The surface covered by this antibody Fv consists of neighbouring helices, the loops that follow them and a small piece of strand. It belongs to a DHHA1 domain-containing protein from a Flavobacteriales bacterium, and the sequence shown may be a single domain of that protein. All structures and binding effects described here are computed predictions, not laboratory measurements.

Target sequence: MNYGLSVKGVRLAAFFMERPDRVKISMRSKGLLPVDRFLSAHFDGGGHANAAGGQSTAPLPEVVARFMELLPSFIAAHPE

Starting Fv: VH: DVQLQESGPSLVKPSQTLSLTCSVTGDSITRGGWSWIRKFPGNRLEYMGYVNSAGNTYYNPSLKSRISITRDTSKNQYYLDLNSVTTEDTATYYCANRFRDYWGQGTLVTVSA VL: DIVLTQSPATLSVTPGNSVSLSCRASQSIGSFLHWYQQKSHESPRLLIKAASKLVSGIPSRFSGSGSGTDFTLSINSVETEDFGMYFCQQYLEPIVTFGGGTKLEIK

Backbone model:
């Protein structure tokens, strides 16, 4: 099952892809928000500042809930 | 139930390499992130680095030329190598999970001539 | 590098009284701050996650507040089992940092 998210004002998109043993996360952004640092710090991920991947072994609803919990604080800590 | 256990020498001479093993049970080291953290005399904690599920490593810049974190997925173990140690490297070394509150008991390593 | 400064370094308290421990970050870290307790000869134990969220199983006399650069751990009615070291940790970035710690000791 796939789940997409767009955040107005920050120009980012996230996709969640359910796999048999984990949830994969893909993020894209425009501008200065370093999505690679977000995913490497919090979702076992990495990549480039505007195009990064991550993952979690938690169920999809928990992954999305945690993602939505952390992202606003991360954006606030990177105000550009 | 996830358990982490450090093992290795308790005494290392200056200029040698400090090598430690973390044995993990109850979870696979191919998932999540696995860290090394040390506590100096005087109670200061330092995060040394971690290895993620893909095998990529992230190191504290203060240690970058001296530290190596590796793993053996068949043994479910990961390792710390710290090169060219000095007495300043005397500390209690912990293995820990990067994303969950799981810590080993810690092992004291003394660097002394 | 994100530096966390904890104050005071040592806090002496009579059991039953309340205390507050301070952690200040050198730059904004949002709410990406954990509080740990470490008693003698034990591994650190997570008390508060995300600045203010009490971890399951931790007594309700512990609470956390703050965001950005200034954070506080409060302990209402300190008990004898609470004596030990308290560390804040930022986890905004892949490499975390810890504060220098506050030792809570009996007065």
């Amino acid at each position: 099952m796939n789940y997409g998210l767009s955040v107005k004002g920050v120009r980012l998109a996230a996709f969640f892809m359910e796999r048999p043993d984990r949830v994969k996360i893909s993020m894209r952004s425009k501008g200065l928000l370093p999505v690679d640092r977000f995913l490497s710090a919090h979702f076992d991920g990495g990549g480039h500042a505007n195009a990064a991947g991550g993952q979690s072994t938690a169920p999809l609803p928990e992954v999305v809930a945690r993602f939505m919990e952390l992202l606003p604080s991360f954006i606030a800590a990177h105000p550009e | 139930d996830v358990q982490l256990q450090e093992s290795g020498p308790s005494l290392v001479k200056p200029s040698q390499t400090l090598s430690l093993t973390c044995s993990v049970t109850g979870d696979s080291i191919t998932r999540g992130g696995w860290s090394w953290i040390r506590k100096f005399p005087g109670n200061r904690l330092e995060y040394m680095g971690y290895v993620n599920s893909a095998g990529n490593t992230y190191y504290n810049p203060s240690l970058k030329s001296r530290i190596s974190i590796t793993r053996d997925t068949s043994k479910n173990q990961y390792y710390l190598d710290l090169n060219s140690v000095t007495t300043e490297d005397t500390a209690t070394y912990y293995c820990a999970n990067r994303f969950r509150d799981y810590w080993g008991q810690g092992t004291l390593v003394t660097v002394s001539a | 590098d994100i530096v966390l400064t904890q104050s005071p370094a040592t806090l002496s308290v009579t059991p039953g009284n309340s205390v507050s421990l301070s952690c200040r970050a050198s730059q904004s870290i949002g709410s990406f701050l954990h509080w740990y307790q470490q008693k003698s000869h034990e591994s650190p134990r997570l008390l508060i996650k995300a600045a203010s969220k009490l971890v399951s199983g931790i007594p309700s006399r512990f609470s956390g507040s703050g965001s950005g650069t200034d954070f506080t751990l409060s302990i209402n009615s300190v008990e004898t089992e609470d004596f030990g070291m308290y560390f804040c940790q930022q986890y905004l970035e892949p490499i975390v940092t810890f504060g220098g710690g506050t030792k809570l000791e009996i007065k």

Numbering runs sequentially along each chain, without an antibody scheme. Binder residues are marked heavy or light, and all others belong to the target. At the start, the heavy chain lies mainly over target S40 to G45, while the light chain covers R37, S40 to H42 and the stretch from E69 to H78. Each step is compared with the reference, the best design so far.

The first step, light F32H, replaces a CDR-L1 phenylalanine that rests against target H42, L70, S73 and F74. The modelled interface deteriorates. Histidine keeps only the contact with S73, probably because its smaller, more polar ring is a poor partner for the hydrophobic L70 and F74.

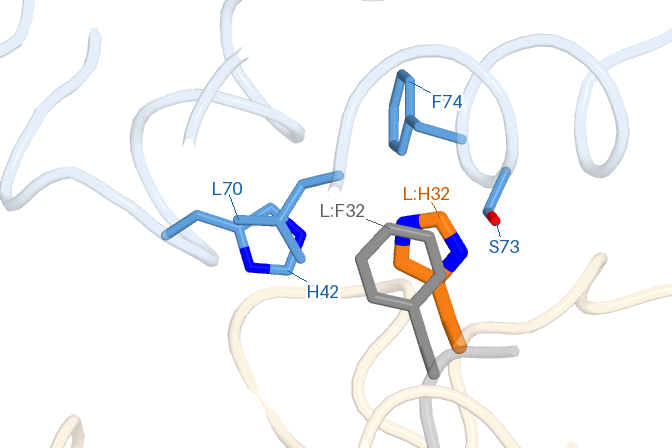
Light F32H, with the old side chain in gray, the new one in orange and target H42, L70, S73 and F74 in blue. Each close-up shows one of several predicted models, with close polar atoms joined by dashes; the text follows the consensus of the predictions, so the two can differ.

Light F32K exchanges the same ring, on the same patch, for lysine. This is expected to hurt badly. No reliable binding pose emerges, so there are no new contacts to inspect, but burying a charged amine against nonpolar side chains would plausibly be costly.

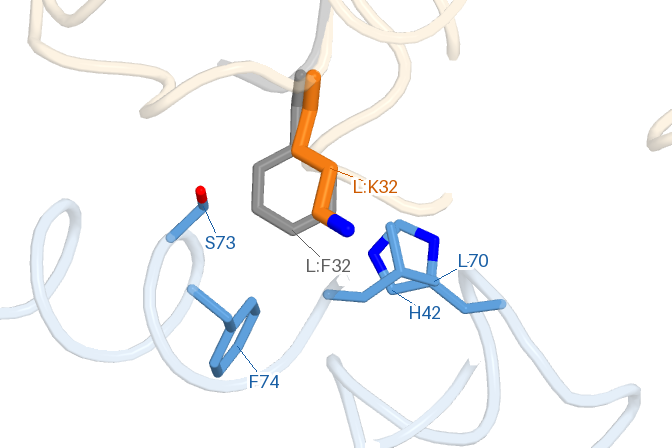
Light F32K laid onto the earlier design's pose, beside target H42, L70, S73 and F74.

Heavy S53D alters a CDR-H2 serine that hydrogen-bonds to target D44 and Q55 and also engages D44 through its own backbone. The modelled interface deteriorates sharply, and the Fv cannot be placed with confidence. Repulsion between the new carboxylate and that of D44 is a likely cause.

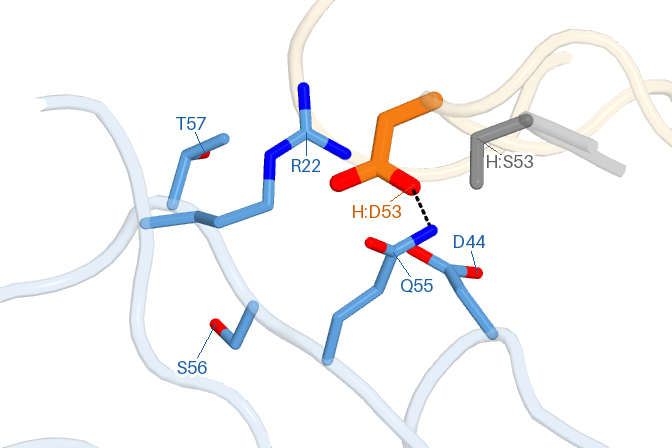
Heavy S53D with target R22, D44, Q55, S56 and T57.

In CDR-H3, heavy F99Y adds a hydroxyl to a ring that lies against target H42 and D44. The mutation is expected to help, and it enters the reference. Tyrosine preserves the packing and forms hydrogen bonds to the backbone of S40 and D44, while heavy R98 gains packing against A41. The hydroxyl appears to reach main-chain polar groups that phenylalanine cannot use.

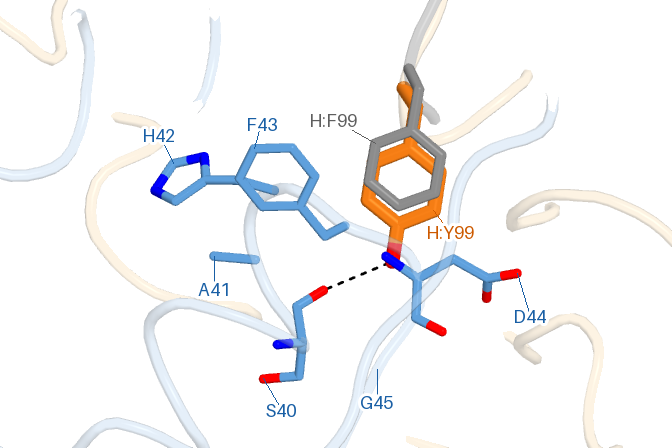
Heavy F99Y beside the target segment from S40 to G45.

Light L92H changes the CDR-L3 leucine that contacts target F74, A77 and H78. Here the modelled interface deteriorates. The Fv shifts, and the histidine meets L70 instead. Heavy Y58 and heavy R98 lose their hydrogen bonds to the target backbone, heavy Y50 switches from S40 to A41, and heavy N52 picks up S40 and D44. Such widespread rearrangement suggests that the leucine helps hold both chains in register.

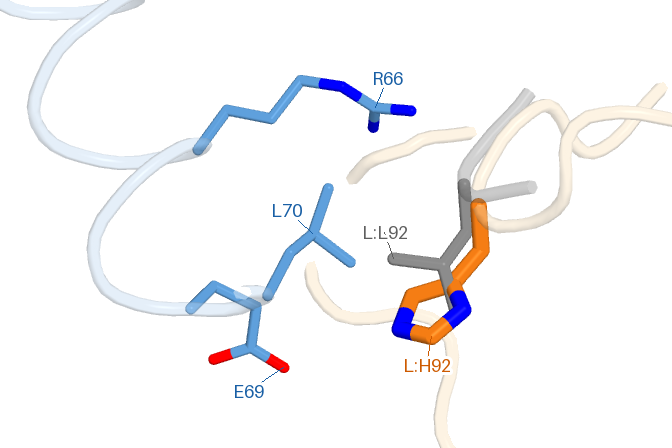
Light L92H, with the old binder laid onto the new pose, near target R66, E69 and L70.

Heavy R98, in CDR-H3, lies against target A41 and hydrogen-bonds to its backbone. Mutating it, as heavy R98W, is expected to hurt severely. The variant has no dependable pose. A rigid, bulky indole probably cannot follow the path by which the flexible arginine reaches the main chain.

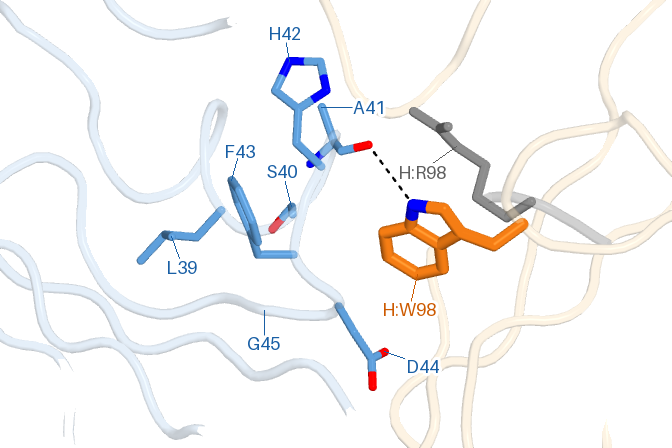
Heavy R98W beside the target segment from L39 to G45.

Light F32I puts a branched aliphatic side chain in place of the ring that contacts target H42, L70, S73 and F74. The modelled interface improves, and the mutation joins heavy F99Y in the reference. Isoleucine touches just L70 and S73. Nearby, light L92 trades A77 and H78 for S73, and light P94 leaves S40. The shorter list of contacts does not explain the gain, although a compact hydrophobic group may sit more comfortably against this helix.

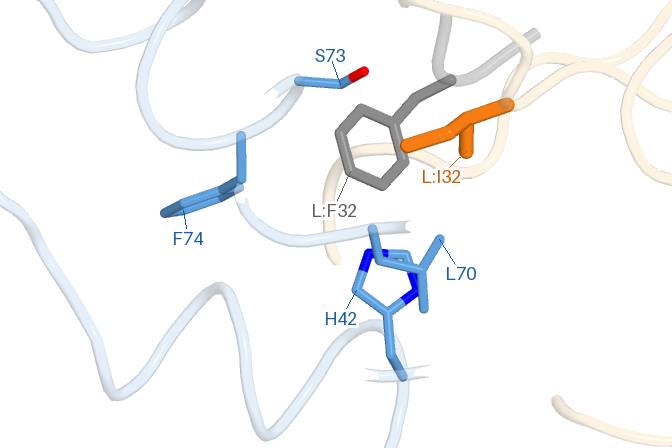
Light F32I with target H42, L70, S73 and F74.

Light G30A adds a methyl group to a CDR-L1 glycine that only grazes target S73. It is expected to hurt. The alanine now rests on S73, while light L92 moves from S73 to A77 and loses the hydrogen bond its backbone makes to H42 in the reference. Heavy Y50 gains a hydrogen bond to S40. The methyl may displace a better neighbour, or the loop may need the flexibility of glycine.

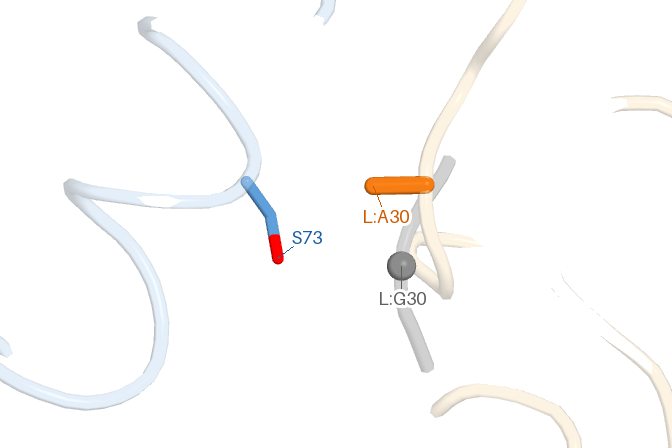
Light G30A next to target S73.

The next step combines heavy S53T/Y99Q with light P94L. In the reference, the serine bonds to target D44 and Q55, the tyrosine engages S40, H42 and D44, and the CDR-L3 proline lies against R37 and A41. With all three changed, the modelled interface deteriorates. Threonine holds D44 but not Q55, glutamine scarcely reaches D44, and leucine contacts S40 and A41. Light Y91 also comes away from H42. Loss of the tyrosine's interactions is a plausible contributor, but the individual effects cannot be separated.

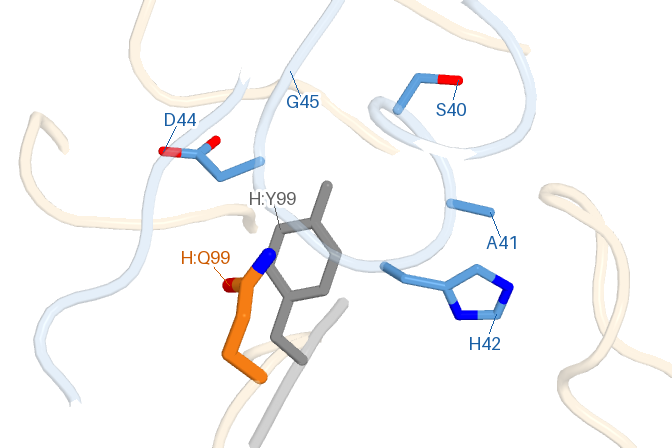
Heavy Y99Q with target S40, A41, H42, D44 and G45.

Light L92I substitutes an isomer for the leucine that now touches target S73 and F74 and bonds to H42 through its backbone. The modelled interface deteriorates greatly, leaving no trustworthy pose. Since hydrophobicity hardly changes, shape is the likelier issue: branching next to the backbone may crowd the loop or misdirect the side chain.

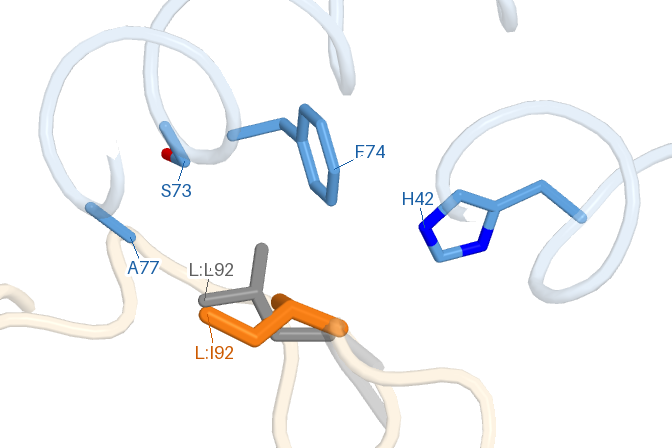
Light L92I laid onto the earlier design's pose, beside target H42, S73, F74 and A77.

Heavy G32V enlarges a CDR-H1 residue that makes only glancing contact with target D44. The change is expected to hurt. Valine finds no lasting partner on the target. Heavy R98 moves its hydrogen bond from the backbone of A41 to that of S40, and heavy Y58 and heavy Y99 lose contacts with S40 as heavy Y50 and light P94 gain them. The added bulk seems to act indirectly, by disturbing adjacent loops.

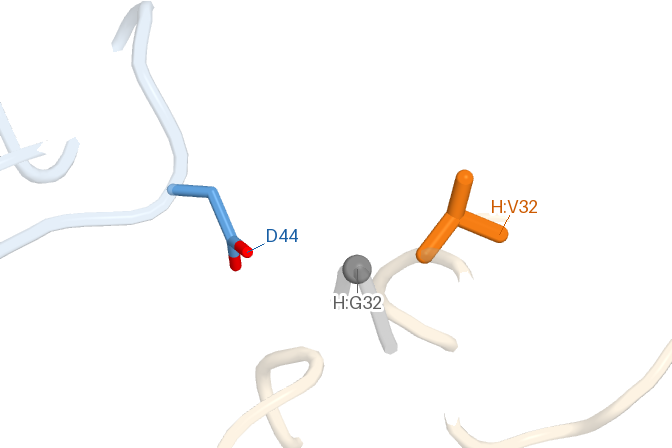
Heavy G32V next to target D44.

Heavy Y50F is tested together with light Q27M/V55L. Beforehand, heavy Y50 in CDR-H2 hydrogen-bonds to the backbone of target S40, light Q27 in CDR-L1 brushes A77, and light V55 in CDR-L2 has no consistent target contact. The modelled interface improves, and all three mutations pass into the reference. Phenylalanine gives up the hydrogen bond and only skims S40, methionine settles against A77, and leucine remains out of steady contact. The new nonpolar contact with A77 could account for the gain, but no variant isolates it.

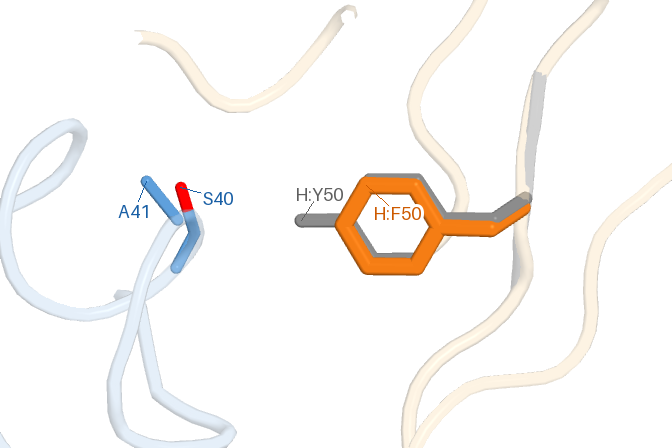
Heavy Y50F with target S40 and A41.

Light I32E/Y91S/L92R replaces the isoleucine on target L70 and S73, the CDR-L3 tyrosine on H42, and the leucine that engages H42, S73 and F74. The combination is expected to hurt greatly, and no pose can be assigned with confidence. Placing charges on a largely nonpolar patch while removing an aromatic ring probably undoes the light chain's packing, though the share of each mutation is unknown.

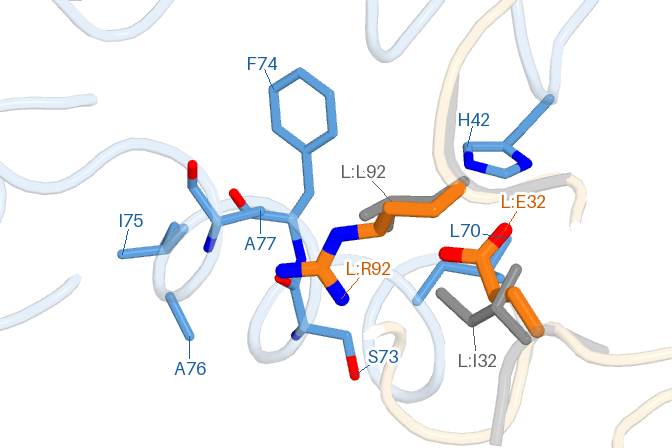
Light I32E/L92R laid onto the earlier design's pose, near target H42, L70 and S73 to A77.

With light P94T, threonine takes the place of the proline that rests on target R37 and A41. The modelled interface deteriorates. Threonine hydrogen-bonds to the backbone of R37 and both bonds to and lies against S40, but light Y91 loses H42, as it does in the step containing light P94L. The rigidity of proline may shape CDR-L3 in a way that outweighs the added polar contacts.

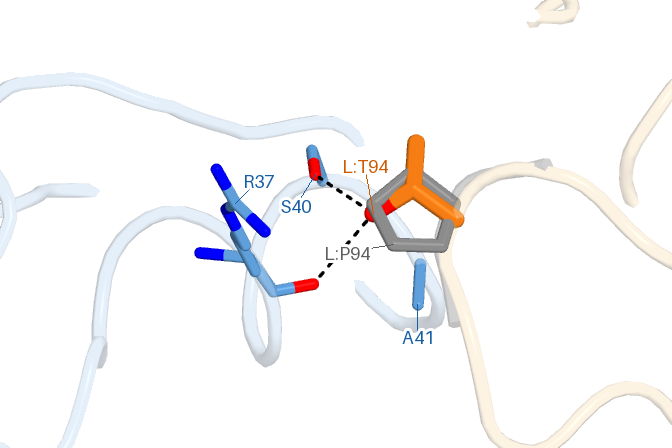
Light P94T with target R37, S40 and A41.

Heavy Y58L changes a CDR-H2 tyrosine that leans on target S40 and hydrogen-bonds to the backbone of G45. The modelled interface is about as good as before, and the reference keeps its tyrosine. Leucine hardly reaches S40, and the hydrogen bonds from heavy N52 to G45 and from light L92 to H42 also disappear. The contacts do not explain why these losses are tolerated.

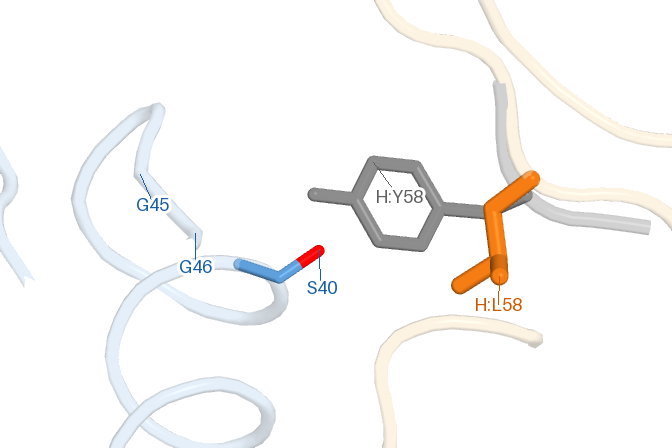
Heavy Y58L with target S40, G45 and G46.

Light I32A trims the side chain lying on target L70 and S73 to a methyl group. This mutation is expected to hurt. Alanine retains only a faint contact with L70, which suggests that a nonpolar residue here must also be long enough to reach the helix.

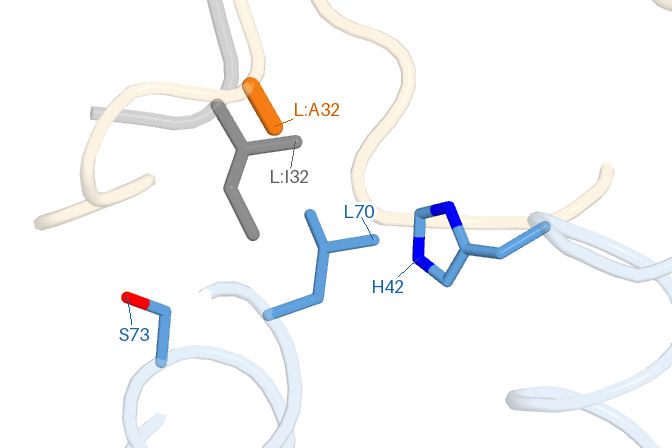
Light I32A with target H42, L70 and S73.

Heavy S53M introduces methionine where serine hydrogen-bonds to target D44 and Q55. A large deterioration of the modelled interface follows. Methionine spreads over R22, D44, Q55 and T57 and keeps the backbone bond to D44, but the side-chain hydrogen bonds vanish, as does the packing of heavy R98 on A41. Broader contact apparently cannot replace a small, neutral hydroxyl at this polar site.

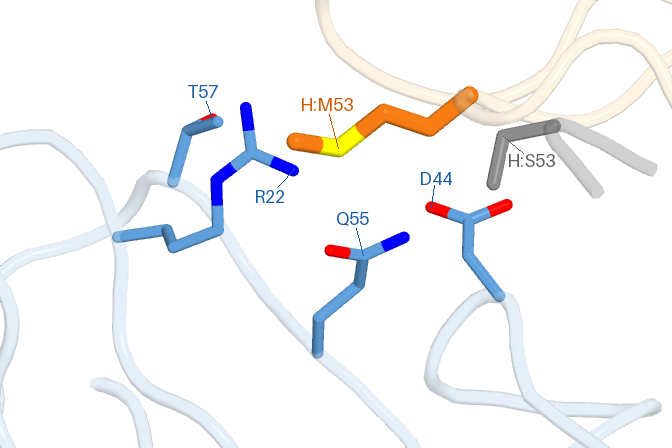
Heavy S53M with target R22, D44, Q55 and T57.

Heavy Y99F restores the starting residue in place of the tyrosine that lies on target H42 and D44 and bonds to the backbone of S40 and D44. The reversal is expected to hurt. The ring contacts persist, but those hydrogen bonds are gone and heavy R98 no longer packs against A41. This mirrors the forward mutation and supports a specific role for the hydroxyl.

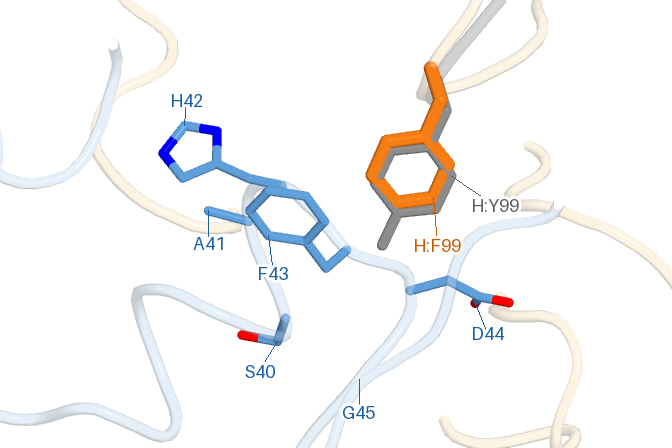
Heavy Y99F beside the target segment from S40 to G45.

The best design overall carries heavy Y50F/F99Y and light Q27M/F32I/V55L. Its modelled interface is greatly improved over that of the starting Fv and is predicted with confidence.

Final Fv: VH: DVQLQESGPSLVKPSQTLSLTCSVTGDSITRGGWSWIRKFPGNRLEYMGFVNSAGNTYYNPSLKSRISITRDTSKNQYYLDLNSVTTEDTATYYCANRYRDYWGQGTLVTVSA VL: DIVLTQSPATLSVTPGNSVSLSCRASMSIGSILHWYQQKSHESPRLLIKAASKLLSGIPSRFSGSGSGTDFTLSINSVETEDFGMYFCQQYLEPIVTFGGGTKLEIK

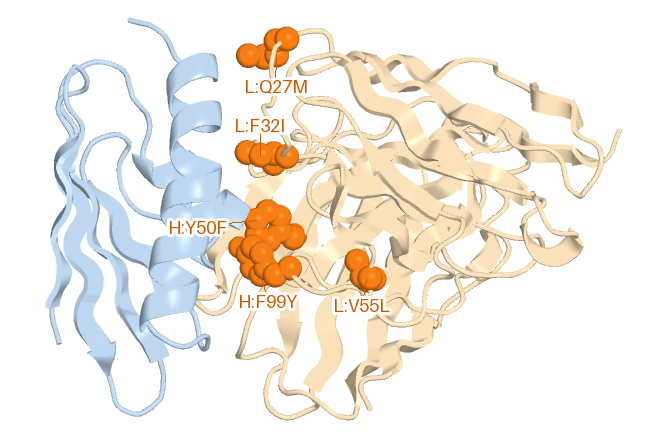
The whole final complex, with the target in pale blue, the binder in pale orange and side chains that differ from the start as orange spheres.

On the heavy chain, the predictions favor well-placed hydrogen bonds to the target segment from S40 to G45. Heavy 99 is best as tyrosine, which both packs and reaches the target backbone. Arginine suits heavy 98 beside A41, and serine suits heavy 53 beside D44 and Q55. Heavy N52 and heavy Y58 also bond to G45, although those bonds appear dispensable.

On the light chain, the predictions favor nonpolar side chains of a particular shape: isoleucine at light 32 against target L70 and S73, leucine at light 92 against S73 and F74, and proline at light 94 against R37 and A41. Light Y91 on H42 and the salt bridges from light K53 to E69 and light E93 to R37 are retained but not tested individually. Methionine at light 27 is supported only as part of a combination.

The predictions argue against polar or charged residues on the L70 and F74 patch, too short a side chain at light 32, branching next to the backbone at light 92, an acidic or long side chain at heavy 53, and a bulky aromatic at heavy 98. They also favor leaving light G30 and heavy G32 as glycines, where added bulk appears to unsettle neighbouring contacts.